The target is a bacteriophage protein from Burkholderiaceae, or possibly one domain of it.

Target sequence: MDLYDDMRQTRINAARAANDEDAEVWRWFSSLLEERRIRWCVSGETWFVSVDHRHVATERSFDSAIRVAKDNVDLPVTQRSGRRTA

Starting minibinder: SKKLRKKLMKLFWLAAKRGMPAPVFFFFRIAFNSGEIDSEDLLEFLKEIIKVFPDQIDEEMKDYMEELIEELKDEDSEAAEEVQKLFDEVFNN

This is the structural model for those sequences.
Amino acid sequence: MDLYDDMRQTRINAARAANDEDAEVWRWFSSLLEERRIRWCVSGETWFVSVDHRHVATERSFDSAIRVAKDNVDLPVTQRSGRRTA
Amino acid sequence: SKKLRKKLMKLFWLAAKRGMPAPVFFFFRIAFNSGEIDSEDLLEFLKEIIKVFPDQIDEEMKDYMEELIEELKDEDSEAAEEVQKLFDEVFNN
Repeated sequence: MDLYDDMRQTRINAARAANDEDAEVWRWFSSLLEERRIRWCVSGETWFVSVDHRHVATERSFDSAIRVAKDNVDLPVTQRSGRRTA
Repeated sequence: SKKLRKKLMKLFWLAAKRGMPAPVFFFFRIAFNSGEIDSEDLLEFLKEIIKVFPDQIDEEMKDYMEELIEELKDEDSEAAEEVQKLFDEVFNN
């Protein structure tokens, strides 16, 4: 039984490498949506995404906006703001 | 599962109230690509999109939906044909 689990895990790892980003985005986005921590709007063709009342992405598509927001939410706010005297 | 379906329906209603189907398409697409939902779930959600947003689905989205329905026929031909019939009634009639 352990051999079959090892073979399955090897195939799962190869498929996971191909789709890992989408699975991470799904888990991240669905968690924030359930917790009501993420919002978005669109103006023209530009999408704006906020997490915890902080703007984290401005992109030309919703897909890109969500992926950029995920990358930016882990950065310290002061580093992204840059211009605050904090 | 039933919890996942409830979460997806809540997102669906939020998008429906705002007239913004793109977030709903994105959410279902990444859920399917990640393996969190199967083809039967995706087909059911496509039916709900057609019922709720018929006037807000542009030509690019229609083309994508038909391509997706066709791809899913290999996995569940009966459900995919049901969705195709609804699509045709709403958009090609």

None of these binders has been made or assayed, so all structures and effects on binding are computed predictions.

## Design 1: K7Q

K7Q weakens the modelled interaction relative to the starting binder, which serves as the first reference. K7, in the binder's first helix, forms a salt bridge with target E34. Neutral glutamine cannot keep that charge pairing, which may be why the variant finds no reliable placement.

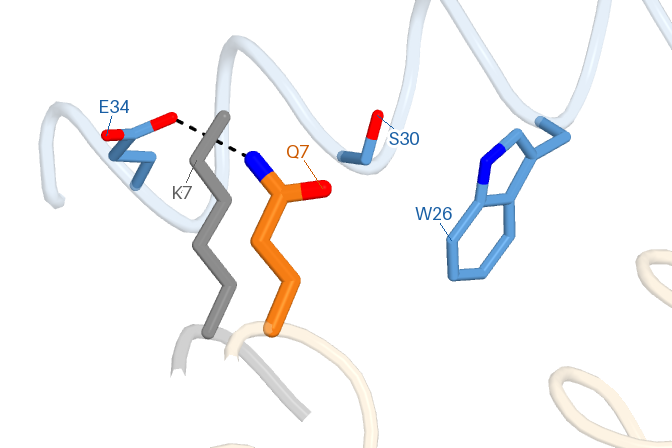
K7Q is shown with target W26, S30 and E34, with the old side chain in gray, the new one in orange and target residues in blue. Throughout, dashed lines are the polar contacts of just the one model drawn; the text follows the consensus of the predictions, so the two can differ.

## Design 2: K10W+P23L+F26Y

With K10W+P23L+F26Y, the modelled interaction gets much weaker and the binding mode becomes uncertain. K10 has no steady contact in the reference. In the binder's second helix, P23 rests against target W40, W47 and F62, and F26 against target F29, F62, D63 and I66. A larger leucine or an added hydroxyl could disturb this mostly aromatic patch, but their effects cannot be separated.

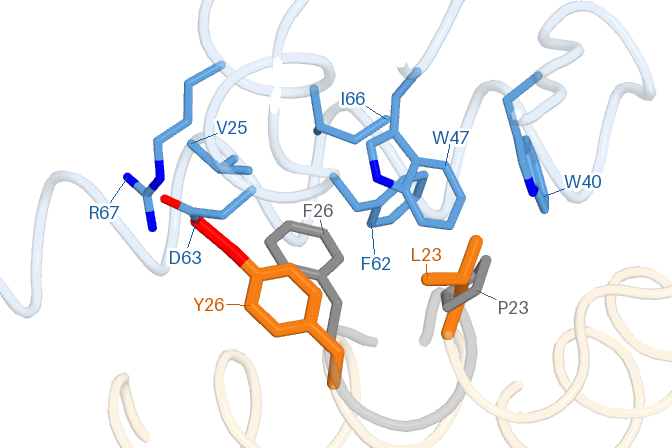
F26Y and P23L appear with target residues including W40, W47, F62 and I66.

## Design 3: F26I

F26I alone makes the modelled interaction much weaker, and no dependable complex emerges. Isoleucine is hydrophobic too, but it is shorter and branched. The surface around target F29, F62 and I66 seems to need the reach and flat face of phenylalanine.

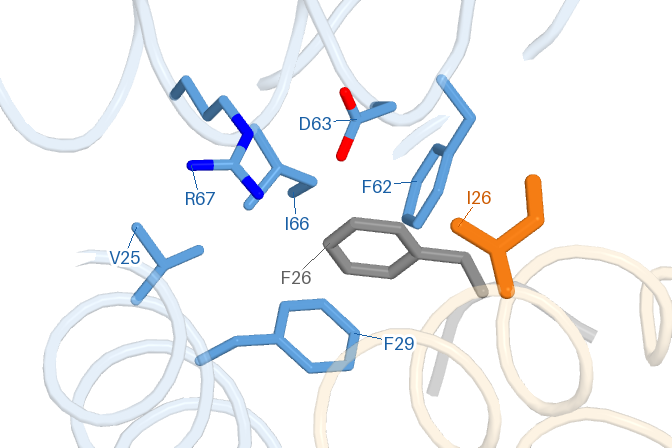
F26I is drawn among target V25, F29, F62, D63 and I66.

## Design 4: R18H+N33L+E36S

A large loss in modelled interaction follows R18H+N33L+E36S, leaving the binder's position unresolved. In the reference, loop residue R18 grazes target W40, N33 in the second helix lightly touches target N19 and D22, and loop residue E36 lies against target W26. Serine may be too short for that last contact, though any of the replacements could contribute.

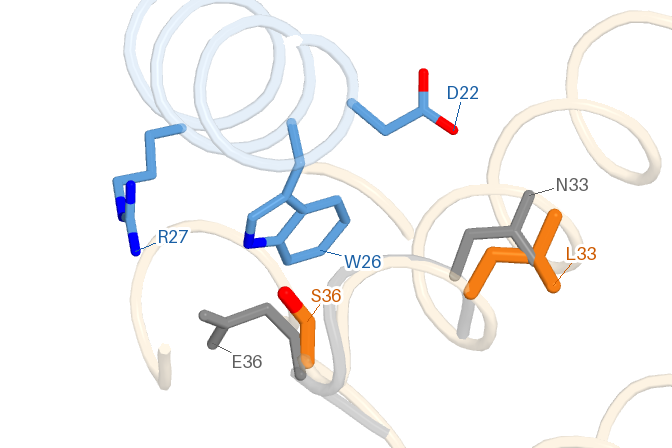
N33L and E36S are overlaid on the earlier design's pose, near target D22, W26 and R27.

## Design 5: S34A

S34A strengthens the modelled interaction and becomes the reference. Both serine and alanine at this second-helix position contact target A23, so the contacts alone do not explain the gain. Alanine may better suit a small nonpolar neighbour, and it generally favors helices.

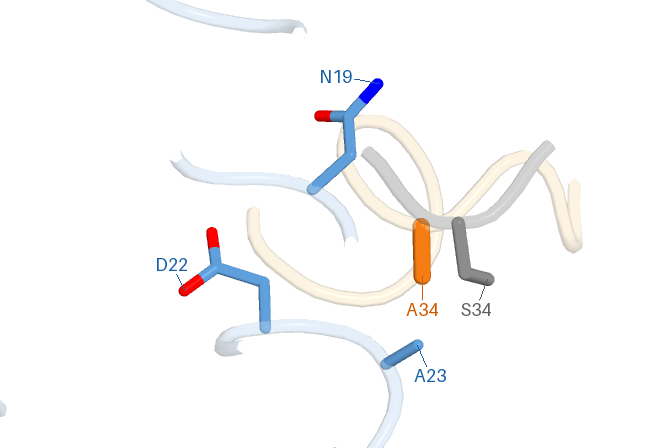
S34A is shown beside target N19, D22 and A23, with the old binder superimposed on the new pose.

## Design 6: L11G+N33I+E71Q

The modelled interaction is far weaker with L11G+N33I+E71Q, and no clear docking arrangement remains. In the current reference, L11 in the first helix meets target L33 and E34, N33 hydrogen-bonds to target D22, and E71 in the fourth helix has no steady contact. Glycine removes the leucine's packing surface and isoleucine cannot make the hydrogen bond, so either might matter.

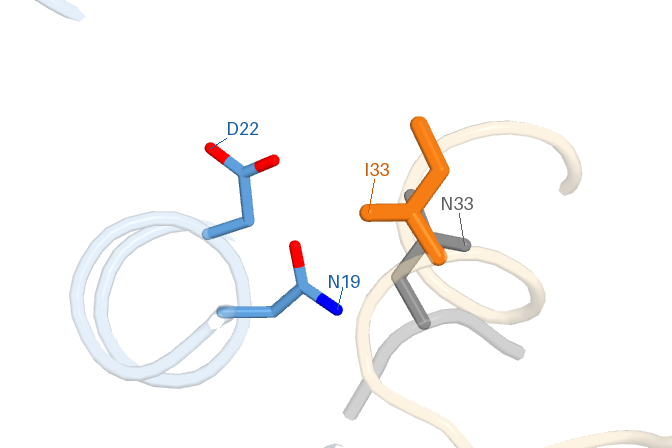
N33I appears next to target N19 and D22.

## Design 7: A22Q+F26L+E67T

A22Q+F26L+E67T sharply weakens the modelled interaction, with no trustworthy pose. Binder A22 sits against target W47 in the reference, where glutamine would add polar bulk, while leucine at 26 gives up the aromatic ring. E67 has no lasting target contact. The result fits design 3 without isolating position 26.

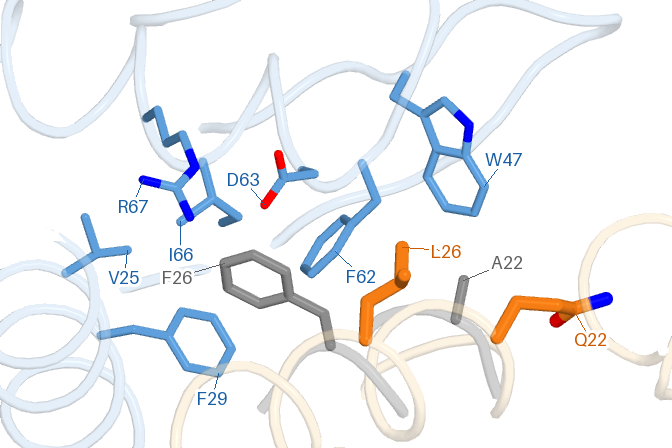
F26L and A22Q are drawn with target residues including F29, W47, F62 and I66.

## Design 8: N33L

On its own, N33L leaves the modelled interaction much weaker and the placement in doubt. Leucine is close to asparagine in size but offers no hydrogen bond to target D22. A purely nonpolar side chain probably makes a poor neighbour for that carboxylate.

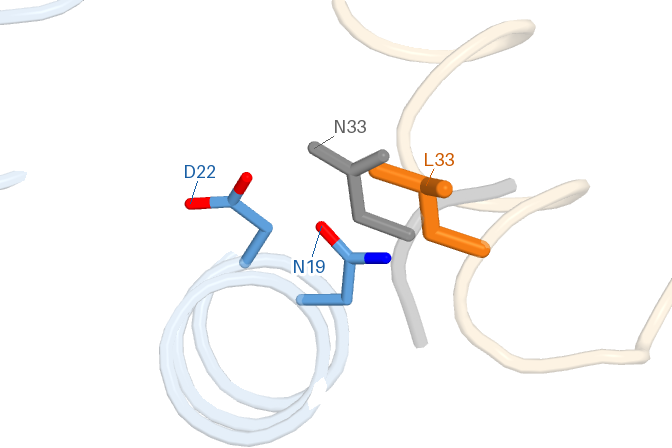
N33L is shown with target N19 and D22.

## Design 9: I30K+N33Y+D74L

Under I30K+N33Y+D74L, the modelled interaction gets weaker. I30, in the binder's second helix, contacts target D22, V25 and W26, whereas K30 lies against target D63, near the like charge of target R67. Y33 only brushes target N19, without the hydrogen bond to D22, and position 74 has no steady contact either way.

Binder K7, K10 and V24 gain contacts, but binder A22, P23 and F26 lose theirs with target W47, W40 and F29, respectively. The gains apparently do not make up for the lost aromatic packing.

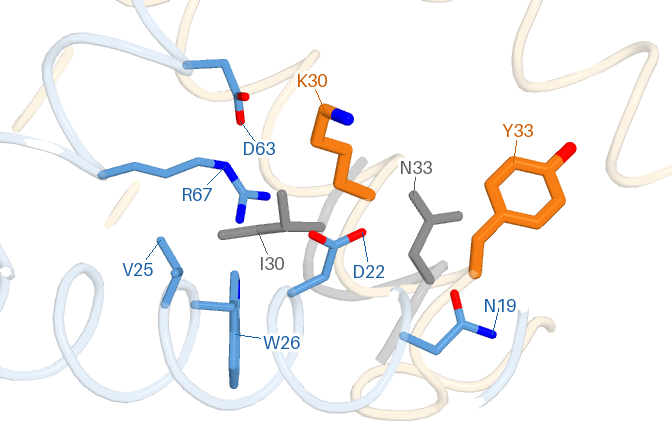
I30K and N33Y appear with target N19, D22, V25, W26, D63 and R67.

## Design 10: E36D

E36D greatly weakens the modelled interaction, and the complex is no longer well defined. Aspartate keeps the charge but is one methylene shorter. This suggests that the binder's loop needs glutamate's length to lie against target W26.

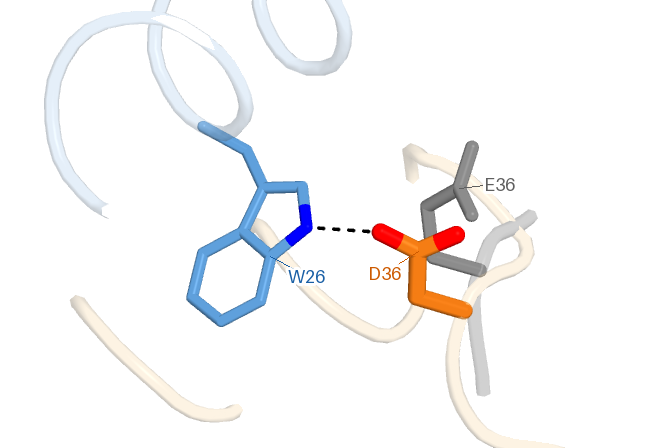
E36D is drawn beside target W26.

## Design 11: F27L

The modelled interaction gets much stronger with F27L, which becomes the reference. F27, in the binder's second helix, contacts target W26, F29 and S30, and leucine keeps W26 and F29. Binder L11 now also reaches target W26, and binder I30 reaches target F29. The smaller side chain plausibly lets its neighbours settle closer.

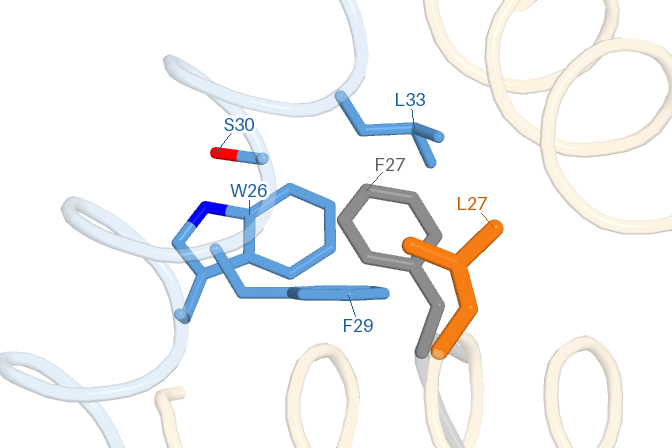
F27L is shown among target W26, F29, S30 and L33.

## Design 12: F26K+A31F+N33Q

F26K+A31F+N33Q brings a steep drop in modelled interaction, with no convincing placement. Lysine puts a charge where F26 meets target V25, F29, F62, D63 and I66. Phenylalanine may crowd target W26, which A31 already touches, and glutamine lengthens the side chain that hydrogen-bonds to target D22. Their individual shares are unknown.

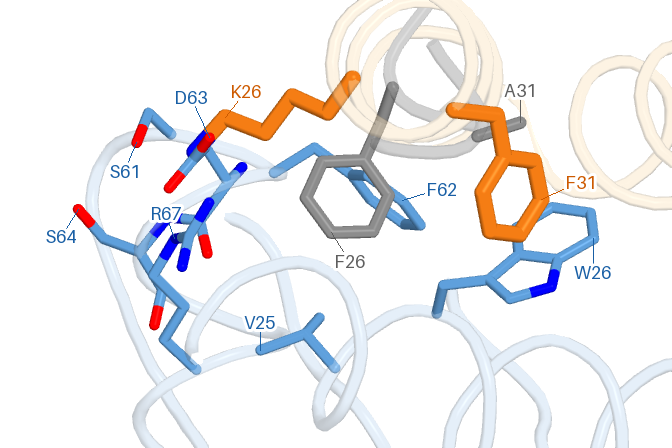
F26K and A31F are overlaid on the earlier design's pose, with target residues including V25, W26, F62 and D63.

## Design 13: I30K

I30K by itself makes the modelled interaction much weaker. As in design 9, lysine sits by target D63 and R67, giving up isoleucine's packing, here on target V25, W26 and F29. The binder shifts: its L14, M20 and V24 gain contacts, while its A22 loses target W47 and its F26 loses target V25 and F29. Lost hydrophobic contact and charge repulsion are both likely costs.

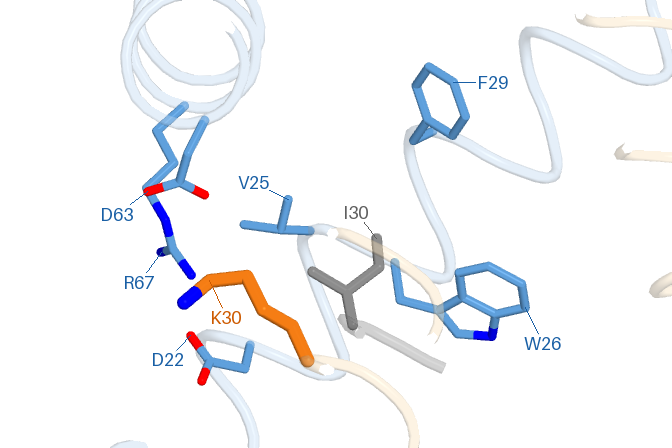
I30K appears with target D22, V25, W26, F29, D63 and R67.

## Design 14: K10F+A15P+R18V

With K10F+A15P+R18V, the modelled interaction weakens greatly and the pose is unreliable. In this reference, K10 forms a salt bridge with target E34, A15 skims target L33 and W40, and R18 rests on target W40 near the like-charged target R39. Valine would remove that repulsion, but phenylalanine forfeits the salt bridge and proline probably distorts the first helix.

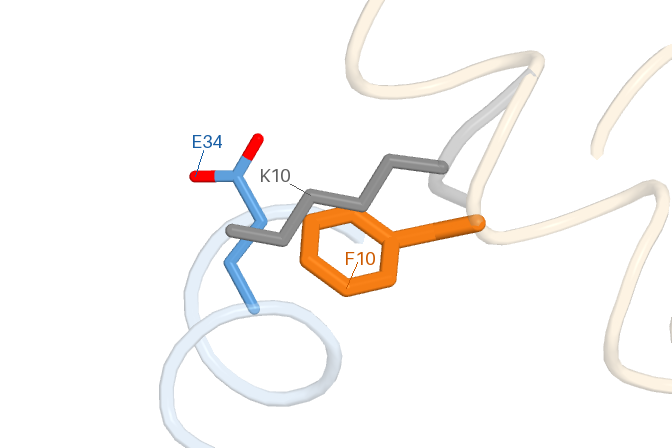
K10F is drawn next to target E34.

## Design 15: N33Y

N33Y alone yields a far weaker modelled interaction, without a settled binding mode. It exchanges the small amide that hydrogen-bonds to target D22 for a bulky ring, which seems poorly accommodated in this reference.

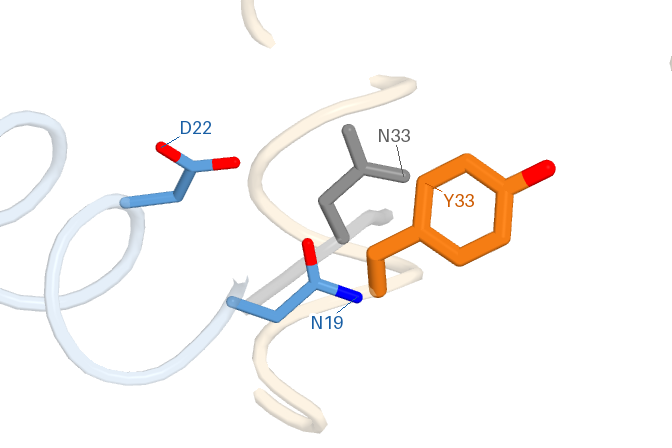
N33Y is shown beside target N19 and D22.

## Design 16: K7R+N33Y+E71N

K7R+N33Y+E71N makes the modelled interaction stronger and becomes the reference. Where K7 only grazes target E34, R7 lies against it, forms a salt bridge with it and hydrogen-bonds to target S30. Binder K10 loses its own bridge to E34. Y33 rests on target D22 without a hydrogen bond, binder I30 trades target F29 for D22, and position 71 still has no steady contact.

Since N33Y alone is unfavorable, its effect depends on the accompanying replacements. Arginine's long, hydrogen-bonding side chain is the likeliest source of the gain, but K7R is not tried separately.

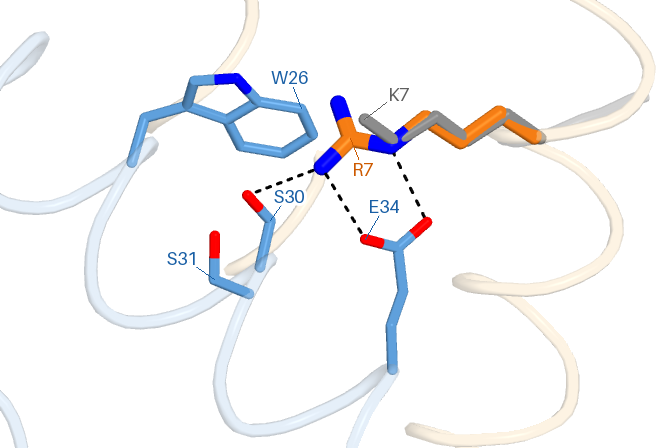
K7R appears with target W26, S30, S31 and E34.

## What the target wants

Design 16 is the best overall, carrying K7R+F27L+N33Y+S34A+E71N. Its modelled interaction is much stronger than that of the starting binder, and its interface is predicted with confidence.

Final sequence: SKKLRKRLMKLFWLAAKRGMPAPVFFLFRIAFYAGEIDSEDLLEFLKEIIKVFPDQIDEEMKDYMEELIENLKDEDSEAAEEVQKLFDEVFNN

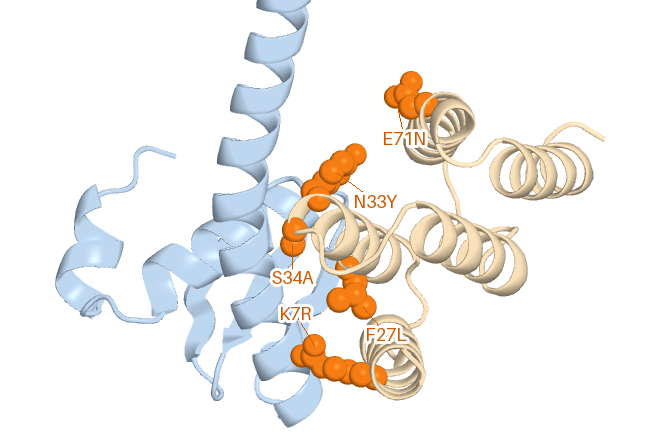
The final complex shows the target in pale blue and the binder in pale orange, with side chains that differ from the start as orange spheres.

The predictions favor a closely fitted hydrophobic core. Binder F26 covers target V25, F29, F62 and I66, while binder L8, L11, L27, I30 and A31 surround target W26. Position 26 prefers phenylalanine among the residues tried, 27 prefers leucine to phenylalanine, and 34 prefers alanine to serine. Binder M20, A22 and P23 cover the patch around target W47, though none is varied alone.

Around this core, the predictions favor a positive side chain at binder position 7, facing target E34 and S30, and full-length glutamate at 36, against target W26. Binder R29 also forms a salt bridge with target D63 in the final model. Beside target D22, position 33 accepts asparagine, or tyrosine in the company of K7R+E71N.

The changes to avoid, by these predictions, are removing the ring at binder position 26, placing lysine at 30, neutralizing 7, shortening 36 and putting leucine at 33.